The starting design was a 115-residue nanobody modelled against the helices of a WXG100 family type VII secretion target from Nocardioides. All structures and outcomes described here were predicted by a model, and none was measured experimentally.

Target sequence: MTVNLTHDSMRRAIAALAKASHQLAEDSARADLRVTAFLDSGWSGVAAERFDEAWQEWKTAAEQVQDGLTSMSELVKAAHADLVHQDDESQRRLDSLAQRLVDRLG

Starting nanobody: QVQLQESGGGLVQAGGSLRLSCAASGSSISSYRATWYRQAPGKQREWVATMITDINIHYASSVEGRFTLSRDNAKNTVYLQMNSLKPEDTAVYYCNLSRNGRGYWGQGTQVTVSS

This is the structural model for those sequences.
């Protein structure tokens, strides 16, 4: 039971991280289209330059978050694969012990 | 400064394939995030796909499984391989390269998918 809940939780975490990274990539791209169109609409001066700088900083941070979400998803995938391997080994050991016990009794 | 030139668009029948190219000059593409957008007649420009790194690529749900984003750093070119094309894919396709929040745009290439 506990091992099954861990597998399910890891699979859900992998999916959630991938979905979050994907959604941020899409939302960032859509927002950038709107912001760029706004900046190209003839708005100019110090306020427009400051907004453009703030927007560039936001995009840089969003790119870093996207990278982090992908890295976290890859780490959880690796941990999940290790857990699956350990579970398979444990089951094979239990099956072997059970067969040896049956052989001695029977 | 980075300059982009898209190519590879054209007329193709539904079910066909096209490979779009986005050739860059003035800087190596390896340091940039690459994004394709498209704009169909009468619609707002929409996101198609983004390559953040060679192993970190995202696609819009409408194209996933059919389109593949890749790049060739030696040719300084980003590619969008478009398979199983549908009339709904008809649009002008735009390439965007972005680094440190600054982006560069090409002028677009027309893709027309006939039924």
């Amino acid at each position: 039971m506990t091992v099954n809940l861990t597998h399910d939780s890891m699979r859900r975490a992998i999916a959630a991280l991938a979905k979050a990274s994907h959604q941020l990539a899409e939302d960032s791209a859509r927002a950038d289209l709107r912001v760029t169109a706004f900046l190209d609409s003839g708005w100019s001066g110090v306020a427009a330059e400051r907004f453009d700088e703030a927007w560039q900083e936001w995009k840089t941070a969003a790119e870093q978050v996207q990278d982090g979400l992908t890295s976290m998803s890859e780490l959880v995938k690796a941990a999940h694969a290790d857990l699956v391997h350990q579970d398979d080994e444990s089951q094979r050991r239990l099956d072997s012990l059970a067969q040896r016990l049956v052989d001695r009794l029977g | 400064q980075v300059q982009l030139q898209e190519s590879g668009g054209g007329l193709v029948q539904a079910g066909g394939s096209l490979r779009l190219s986005c050739a860059a000059s003035g800087s190596s593409i390896s340091s940039y995030r690459a994004t394709w957008y498209r704009q169909a007649p009468g619609k707002q420009r929409e996101w198609v796909a983004t390559m953040i790194t060679d192993i970190n690529i995202h696609y819009a749900s409408s194209v996933e499984g059919r389109f593949t984003l890749s790049r060739d750093n030696a040719k300084n070119t980003v590619y969008l391989q478009m398979n199983s094309l549908k009339p709904e894919d008809t649009a002008v396709y735009y390439c965007n390269l972005s680094r440190n929040g600054r982006g560069y745009w090409g002028q677009g290439t027309q893709v027309t998918v006939s039924s």

Residues were numbered sequentially along each chain, not by an antibody scheme. The binder's framework supplied a largely hydrophobic patch, with Tyr37 and Arg45 against target Leu33 and Trp47 against target Glu26 and Ala29. In CDR1, Arg33 faced the target's acidic Glu63 and Asp67. In CDR2, Ile52 rested on target Gln66, Asn56 on target Thr70, and His58 on target Ser21, His22 and Ala25. CDR3 met target Lys59 through the backbone of Gly101. Each mutant was made from, and compared with, the best design so far, called the incumbent. All mutations were in the binder.

The first mutant combined His58 to Phe, Asn100 to Ser and Gly101 to Ser. His58 had hydrogen-bonded to target Ser21 and the Gly101 backbone to target Lys59, while Asn100 had only grazed target Gln56, Thr60 and Glu63. The mutant ranked lower, and the model could not place it reliably. Phenylalanine cannot make histidine's side-chain hydrogen bond, which may have contributed, but the three effects could not be separated.

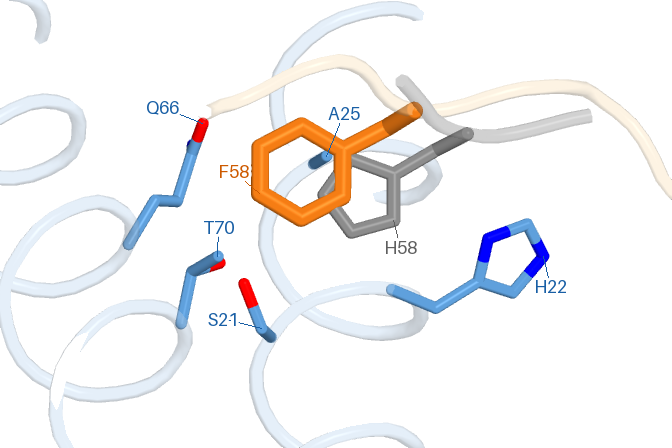
His58 to Phe near target Ser21, His22 and Ala25, with the old side chain in gray, the new one in orange and target residues in blue. Throughout, dashed lines are the polar contacts of just the one model drawn; the description keeps to bonds found in a majority of the models.

Ile55 to Thr altered a CDR2 residue in marginal contact with target Glu74. Predicted binding was essentially unchanged, and the starting design remained the incumbent. The threonine found no steady partner, so the exchange probably lost little and added little.

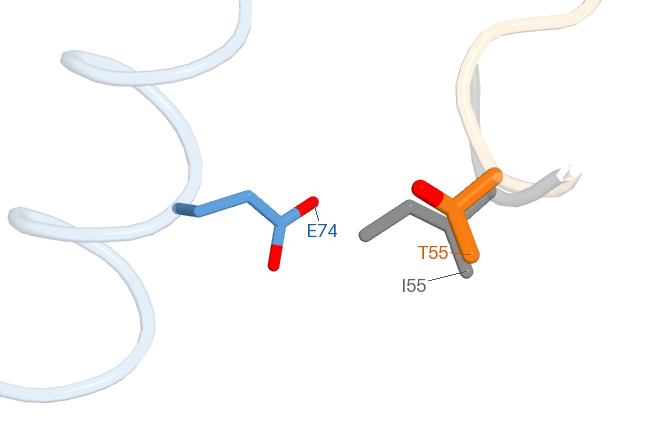
Ile55 to Thr beside target Glu74.

Arg33 to Lys replaced a residue that had formed salt bridges with target Glu63 and Asp67, lain against Glu63, and hydrogen-bonded to its backbone and to target Gln66. This mutant was predicted to bind more tightly and became the incumbent. Lys33 retained only the packing and salt bridge with Glu63, so the contacts did not explain the gain. The site may have accommodated arginine's broad guanidinium group less easily.

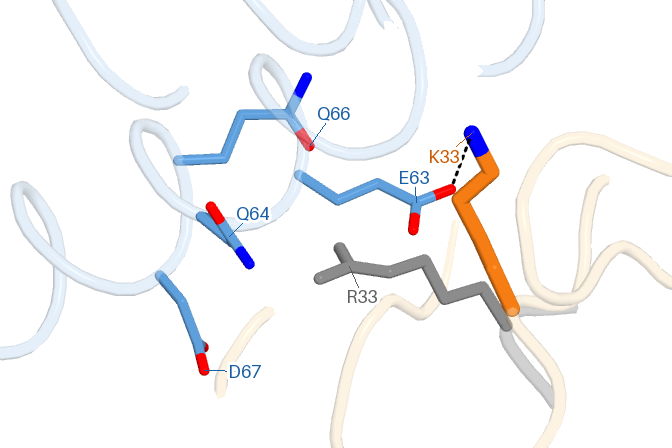
Arg33 to Lys among target Glu63, Gln66 and Asp67.

Gly103 to Asp added an acidic side chain at a CDR3 position with no steady target contact. Computed binding went down. Asp103 formed a salt bridge with target Lys59 but also sat near the like charge of target Asp32. That repulsion, or the loss of glycine's flexibility, may have outweighed the new pairing.

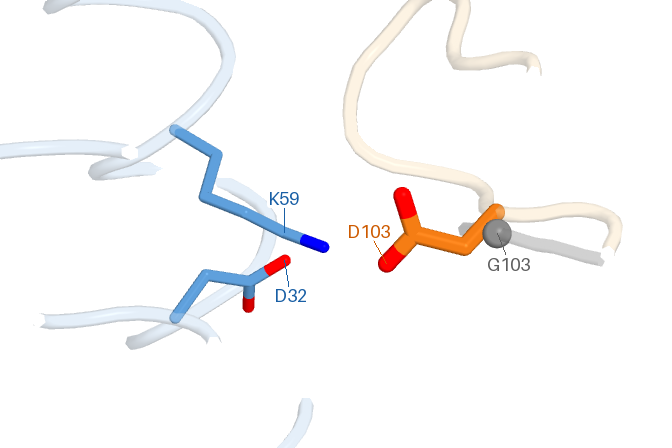
Gly103 to Asp with target Asp32 and Lys59.

Lys33 to Asp was paired with Tyr59 to Phe. The lysine had held the salt bridge to target Glu63, whereas the tyrosine had only brushed target His22. The result was a far poorer predicted binder, with no dependable placement on the target. A carboxylate facing target Glu63 and Asp67 was the likeliest cause, although it was not tested alone.

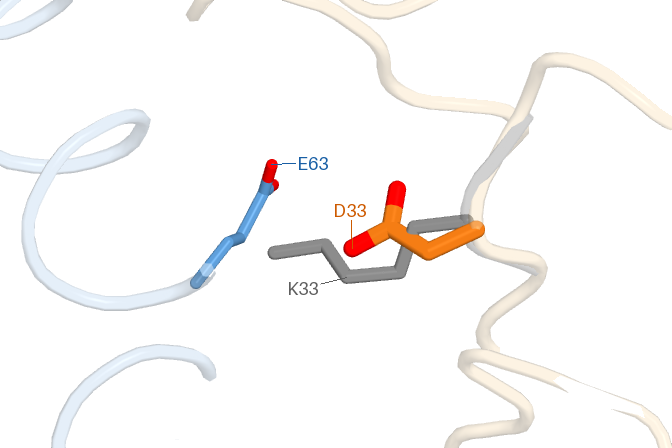
Lys33 to Asp beside target Glu63, with the mutant laid onto the earlier design's pose.

Tyr59 to Phe was also combined with Asn56 to Gly. Asn56 had rested on target Thr70 and hydrogen-bonded to it, while Tyr59 had lain at the fringe of target His22. This mutant ranked lower than the incumbent. Gly56 made no steady contact, Phe59 stayed as peripheral as the tyrosine, and binder Tyr37 lost a contact with target Ala29. Removal of the Asn56 amide was the more plausible cause, since the contact at position 59 did not change.

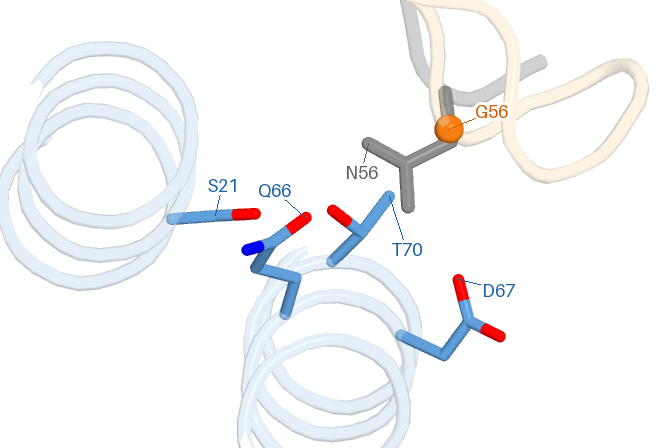
Asn56 to Gly near target Ser21, Gln66 and Thr70.

The next mutant joined Lys33 to His with Gly103 to Asp. Lys33 had paired with target Glu63, and Gly103 had lacked a steady partner. Computed binding went up, and both mutations were carried forward. His33 lay against Glu63 and hydrogen-bonded to target Asp67, while Asp103 again bridged to target Lys59 close to target Asp32. Elsewhere in the binder, Ile55 settled against target Glu74, the Asn100 backbone gained a hydrogen bond to target Glu63, and Asn56 traded its packing on target Thr70 for a hydrogen bond to target Ser21.

Because Asp103 alone had been unfavorable, the histidine accounted for the improvement in this background. Its compact ring may have let the neighboring loops seat better than a long basic side chain did.

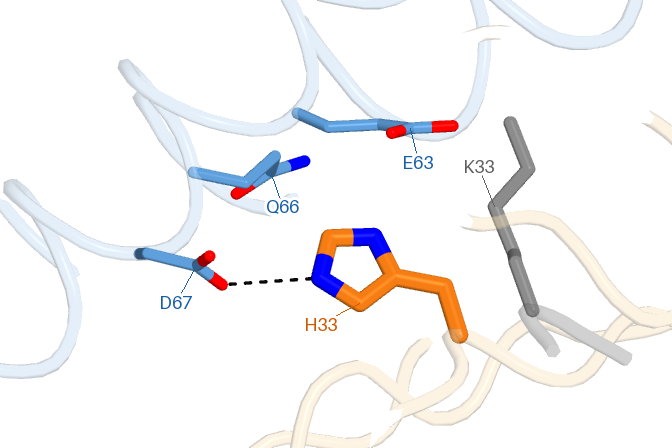
Lys33 to His among target Glu63, Gln66 and Asp67.

Thr53 to Ile and Ser98 to Asp were then introduced together. Thr53 had scarcely reached target Thr70, whereas Ser98 in CDR3 had hydrogen-bonded to target Glu63. By the model, the mutant was far less likely to bind, and its position on the target was uncertain. Replacing a hydroxyl donor with a negative charge beside Glu63 probably did harm, though a contribution from Ile53 could not be excluded.

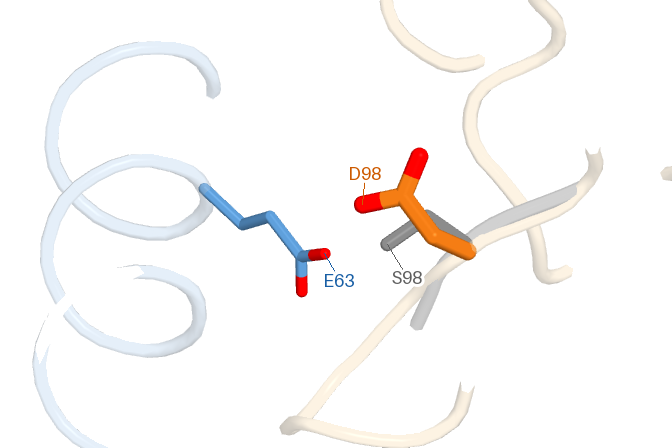
Ser98 to Asp beside target Glu63, with the mutant superimposed on the earlier design's pose.

Asp103 to Asn neutralized the residue that had paired with target Lys59 near target Asp32. It ranked about the same, so the incumbent kept Asp103. The binder adopted a different pose, in which Asn103 only skimmed target Thr36. Losing an attraction and a repulsion together may have cancelled out, but the altered pose made that reading tentative.

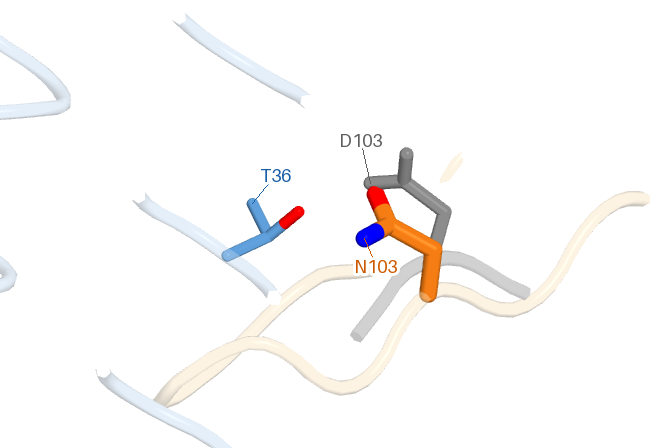
Asp103 to Asn near target Thr36, with the old binder laid onto the new pose.

Another mutant carried Asn56 to Ser, His58 to Gln and Gly101 to Ser. In the incumbent, Asn56 hydrogen-bonded to target Ser21 and Thr70, and His58 bonded to target Ser21 and His22 while also covering Ala25. The Gly101 backbone bonded to target Lys59, Thr60 and Glu63. The mutant was predicted to bind much more weakly, and no reliable complex emerged. The replacements were all polar, but they probably failed to reproduce the reach and shape these bonds required. No single mutation could be blamed.

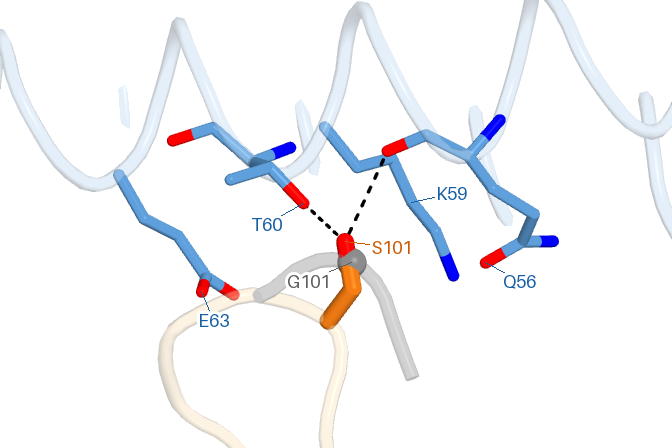
Gly101 to Ser near target Lys59, Thr60 and Glu63.

His33 to Arg, a return to the starting residue, was combined with Asn56 to Gln. His33 had engaged target Glu63 and Asp67, and Asn56 had linked target Ser21 and Thr70. Computed binding fell sharply, and the model found no convincing pose. Both mutations lengthened a side chain and may have crowded the interface. This agreed with the earlier preference for lysine, then histidine, over arginine, although Gln56 could also have been responsible.

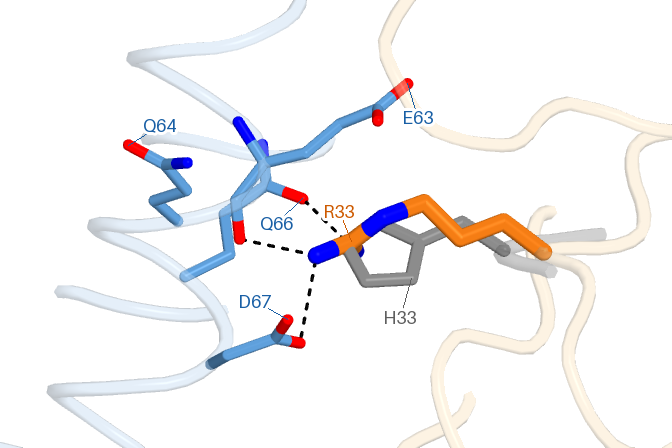
His33 to Arg among target Glu63, Gln66 and Asp67.

Gly101 to His, made alone, put a ring on the residue whose backbone had bonded to target Lys59, Thr60 and Glu63. The mutant ranked far lower and could not be positioned with confidence. Backbone hydrogen bonds require a close approach, so the loop probably had little room for a side chain here.

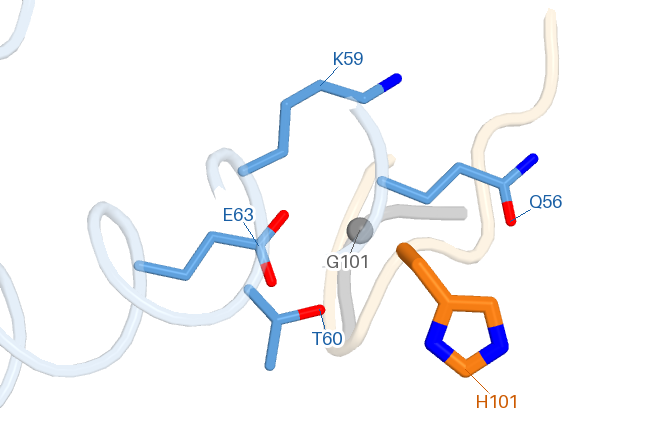
Gly101 to His near target Lys59, Thr60 and Glu63, with the mutant laid onto the earlier design's pose.

Asn100 to Glu changed the adjacent residue, whose backbone had hydrogen-bonded to target Thr60 and Glu63. This was a much poorer predicted binder. Glu100 lost those bonds and made only glancing contact with target Gln56, Thr60 and Glu63, although binder Asn56 regained its packing against target Thr70. Repulsion from Glu63 probably displaced the loop, which would explain how a side-chain change broke backbone contacts.

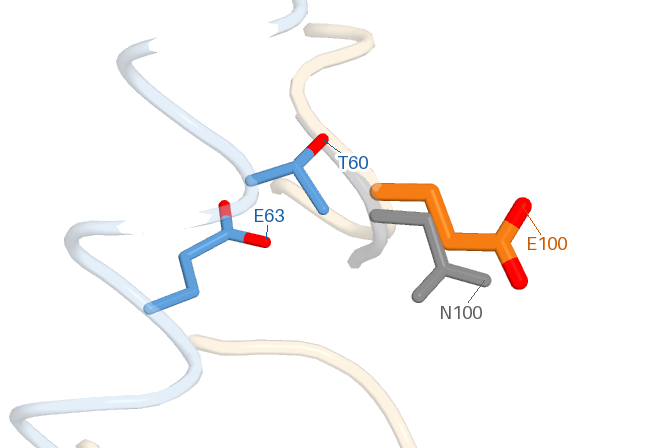
Asn100 to Glu beside target Thr60 and Glu63.

Gly101 to Tyr introduced a large aromatic group where the glycine backbone had met target Lys59, Thr60 and Glu63. Predicted binding was far weaker, with no well-defined pose. As with histidine, the ring probably could not fit between the loop and the helix.

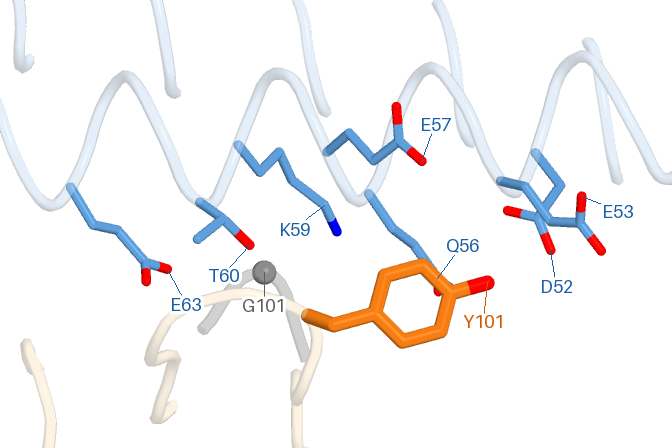
Gly101 to Tyr near target Gln56, Lys59, Thr60 and Glu63, with the mutant superimposed on the earlier design's pose.

Ser98 to Asn exchanged the hydroxyl that had bonded to target Glu63 for a neutral amide. Computed binding dropped steeply, and the model did not settle on a placement. Asparagine can also donate hydrogen bonds, so serine's small size or geometry seemed to matter. The earlier Asp98 mutant may therefore have suffered from bulk as well as charge.

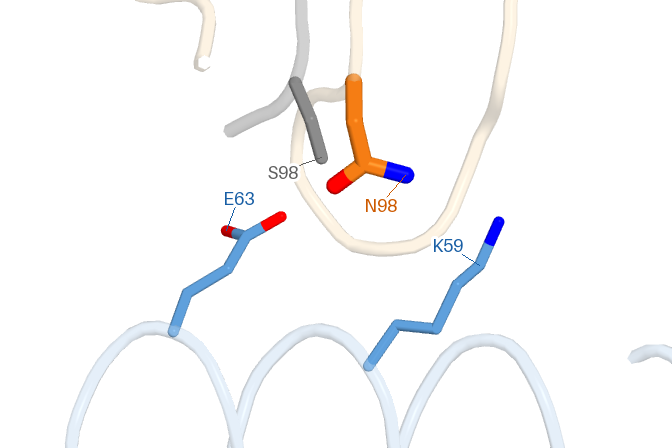
Ser98 to Asn with target Lys59 and Glu63.

Gly101 to Val placed a compact, branched side chain at the backbone contact with target Lys59, Thr60 and Glu63. The model rated it far less likely to bind and gave no trustworthy pose. With histidine, tyrosine and valine each strongly disfavored, the position appeared to need either the absence of a side chain or a backbone conformation that glycine adopts most easily. Both combinations containing Ser101 were consistent with this.

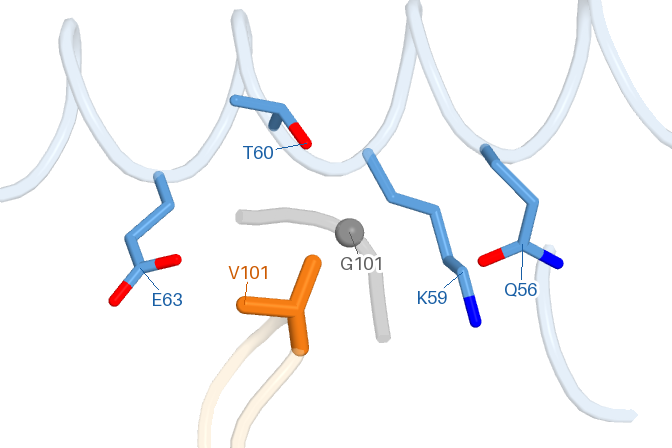
Gly101 to Val near target Lys59, Thr60 and Glu63.

Thr53 to Ser, Ile55 to Thr and Tyr59 to Leu were combined in CDR2. Ile55 had lain against target Glu74, while Thr53 and Tyr59 had made only faint contact with target Thr70 and His22, respectively. The mutant ranked higher and became the incumbent. Thr55 hydrogen-bonded to Glu74, and Ser53 and Leu59 remained peripheral. The new bond was a plausible contributor, since a hydroxyl suits a carboxylate better than a hydrocarbon does. However, Ile55 to Thr had been neutral in the starting design, where it formed no such bond. Its value may have depended on the intervening mutations, or the gain may have come from Ser53 or Leu59.

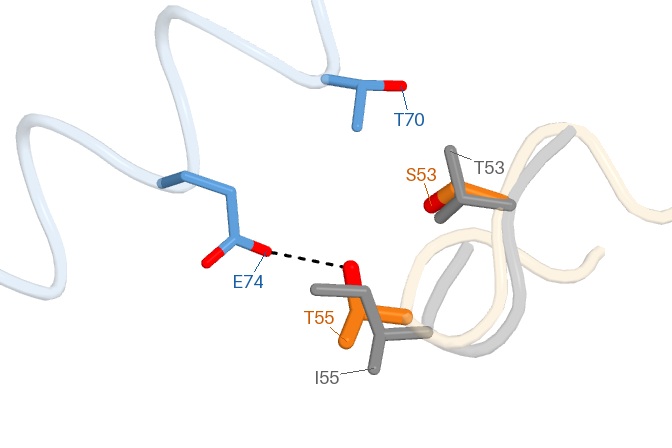
Ile55 to Thr and Thr53 to Ser with target Thr70 and Glu74.

This mutant was the best design overall. It differed from the start by Arg33 to His, Thr53 to Ser, Ile55 to Thr, Tyr59 to Leu and Gly103 to Asp. It ranked far higher than the starting design, and its interface was predicted with moderate confidence.

Final nanobody: QVQLQESGGGLVQAGGSLRLSCAASGSSISSYHATWYRQAPGKQREWVATMISDTNIHLASSVEGRFTLSRDNAKNTVYLQMNSLKPEDTAVYYCNLSRNGRDYWGQGTQVTVSS

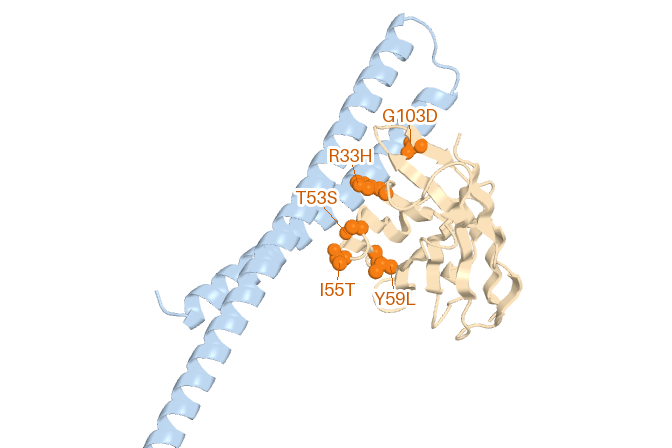
The whole final complex, with the target in pale blue, the binder in pale orange and side chains that differ from the start as orange spheres.

Taken together, the predictions favored a binder that met the target's Lys59 to Asp67 stretch with compact residues and backbone hydrogen bonds. At binder position 33, histidine was preferred to the longer lysine and arginine, despite their salt bridges. CDR3 did best with a small hydroxyl at 98, asparagine rather than glutamate at 100, and glycine at 101, all bonded to target Glu63. In CDR2, the favored arrangement had Asn56 linking target Ser21 and Thr70, His58 against target Ser21, His22 and Ala25, and, less certainly, Thr55 bonded to target Glu74.

Binder Ile52 against target Gln66, and framework Tyr37, Arg45 and Trp47 over target Glu26, Ala29 and Leu33, completed the modelled interface but were never varied. Binder positions 53 and 59 lay at its edge, and Asp103 showed no benefit of its own. The predictions argued against giving position 101 a side chain, enlarging Ser98, or placing acidic residues near target Glu63. They also disfavored replacing Asn56 or His58, although that evidence came only from combined mutations.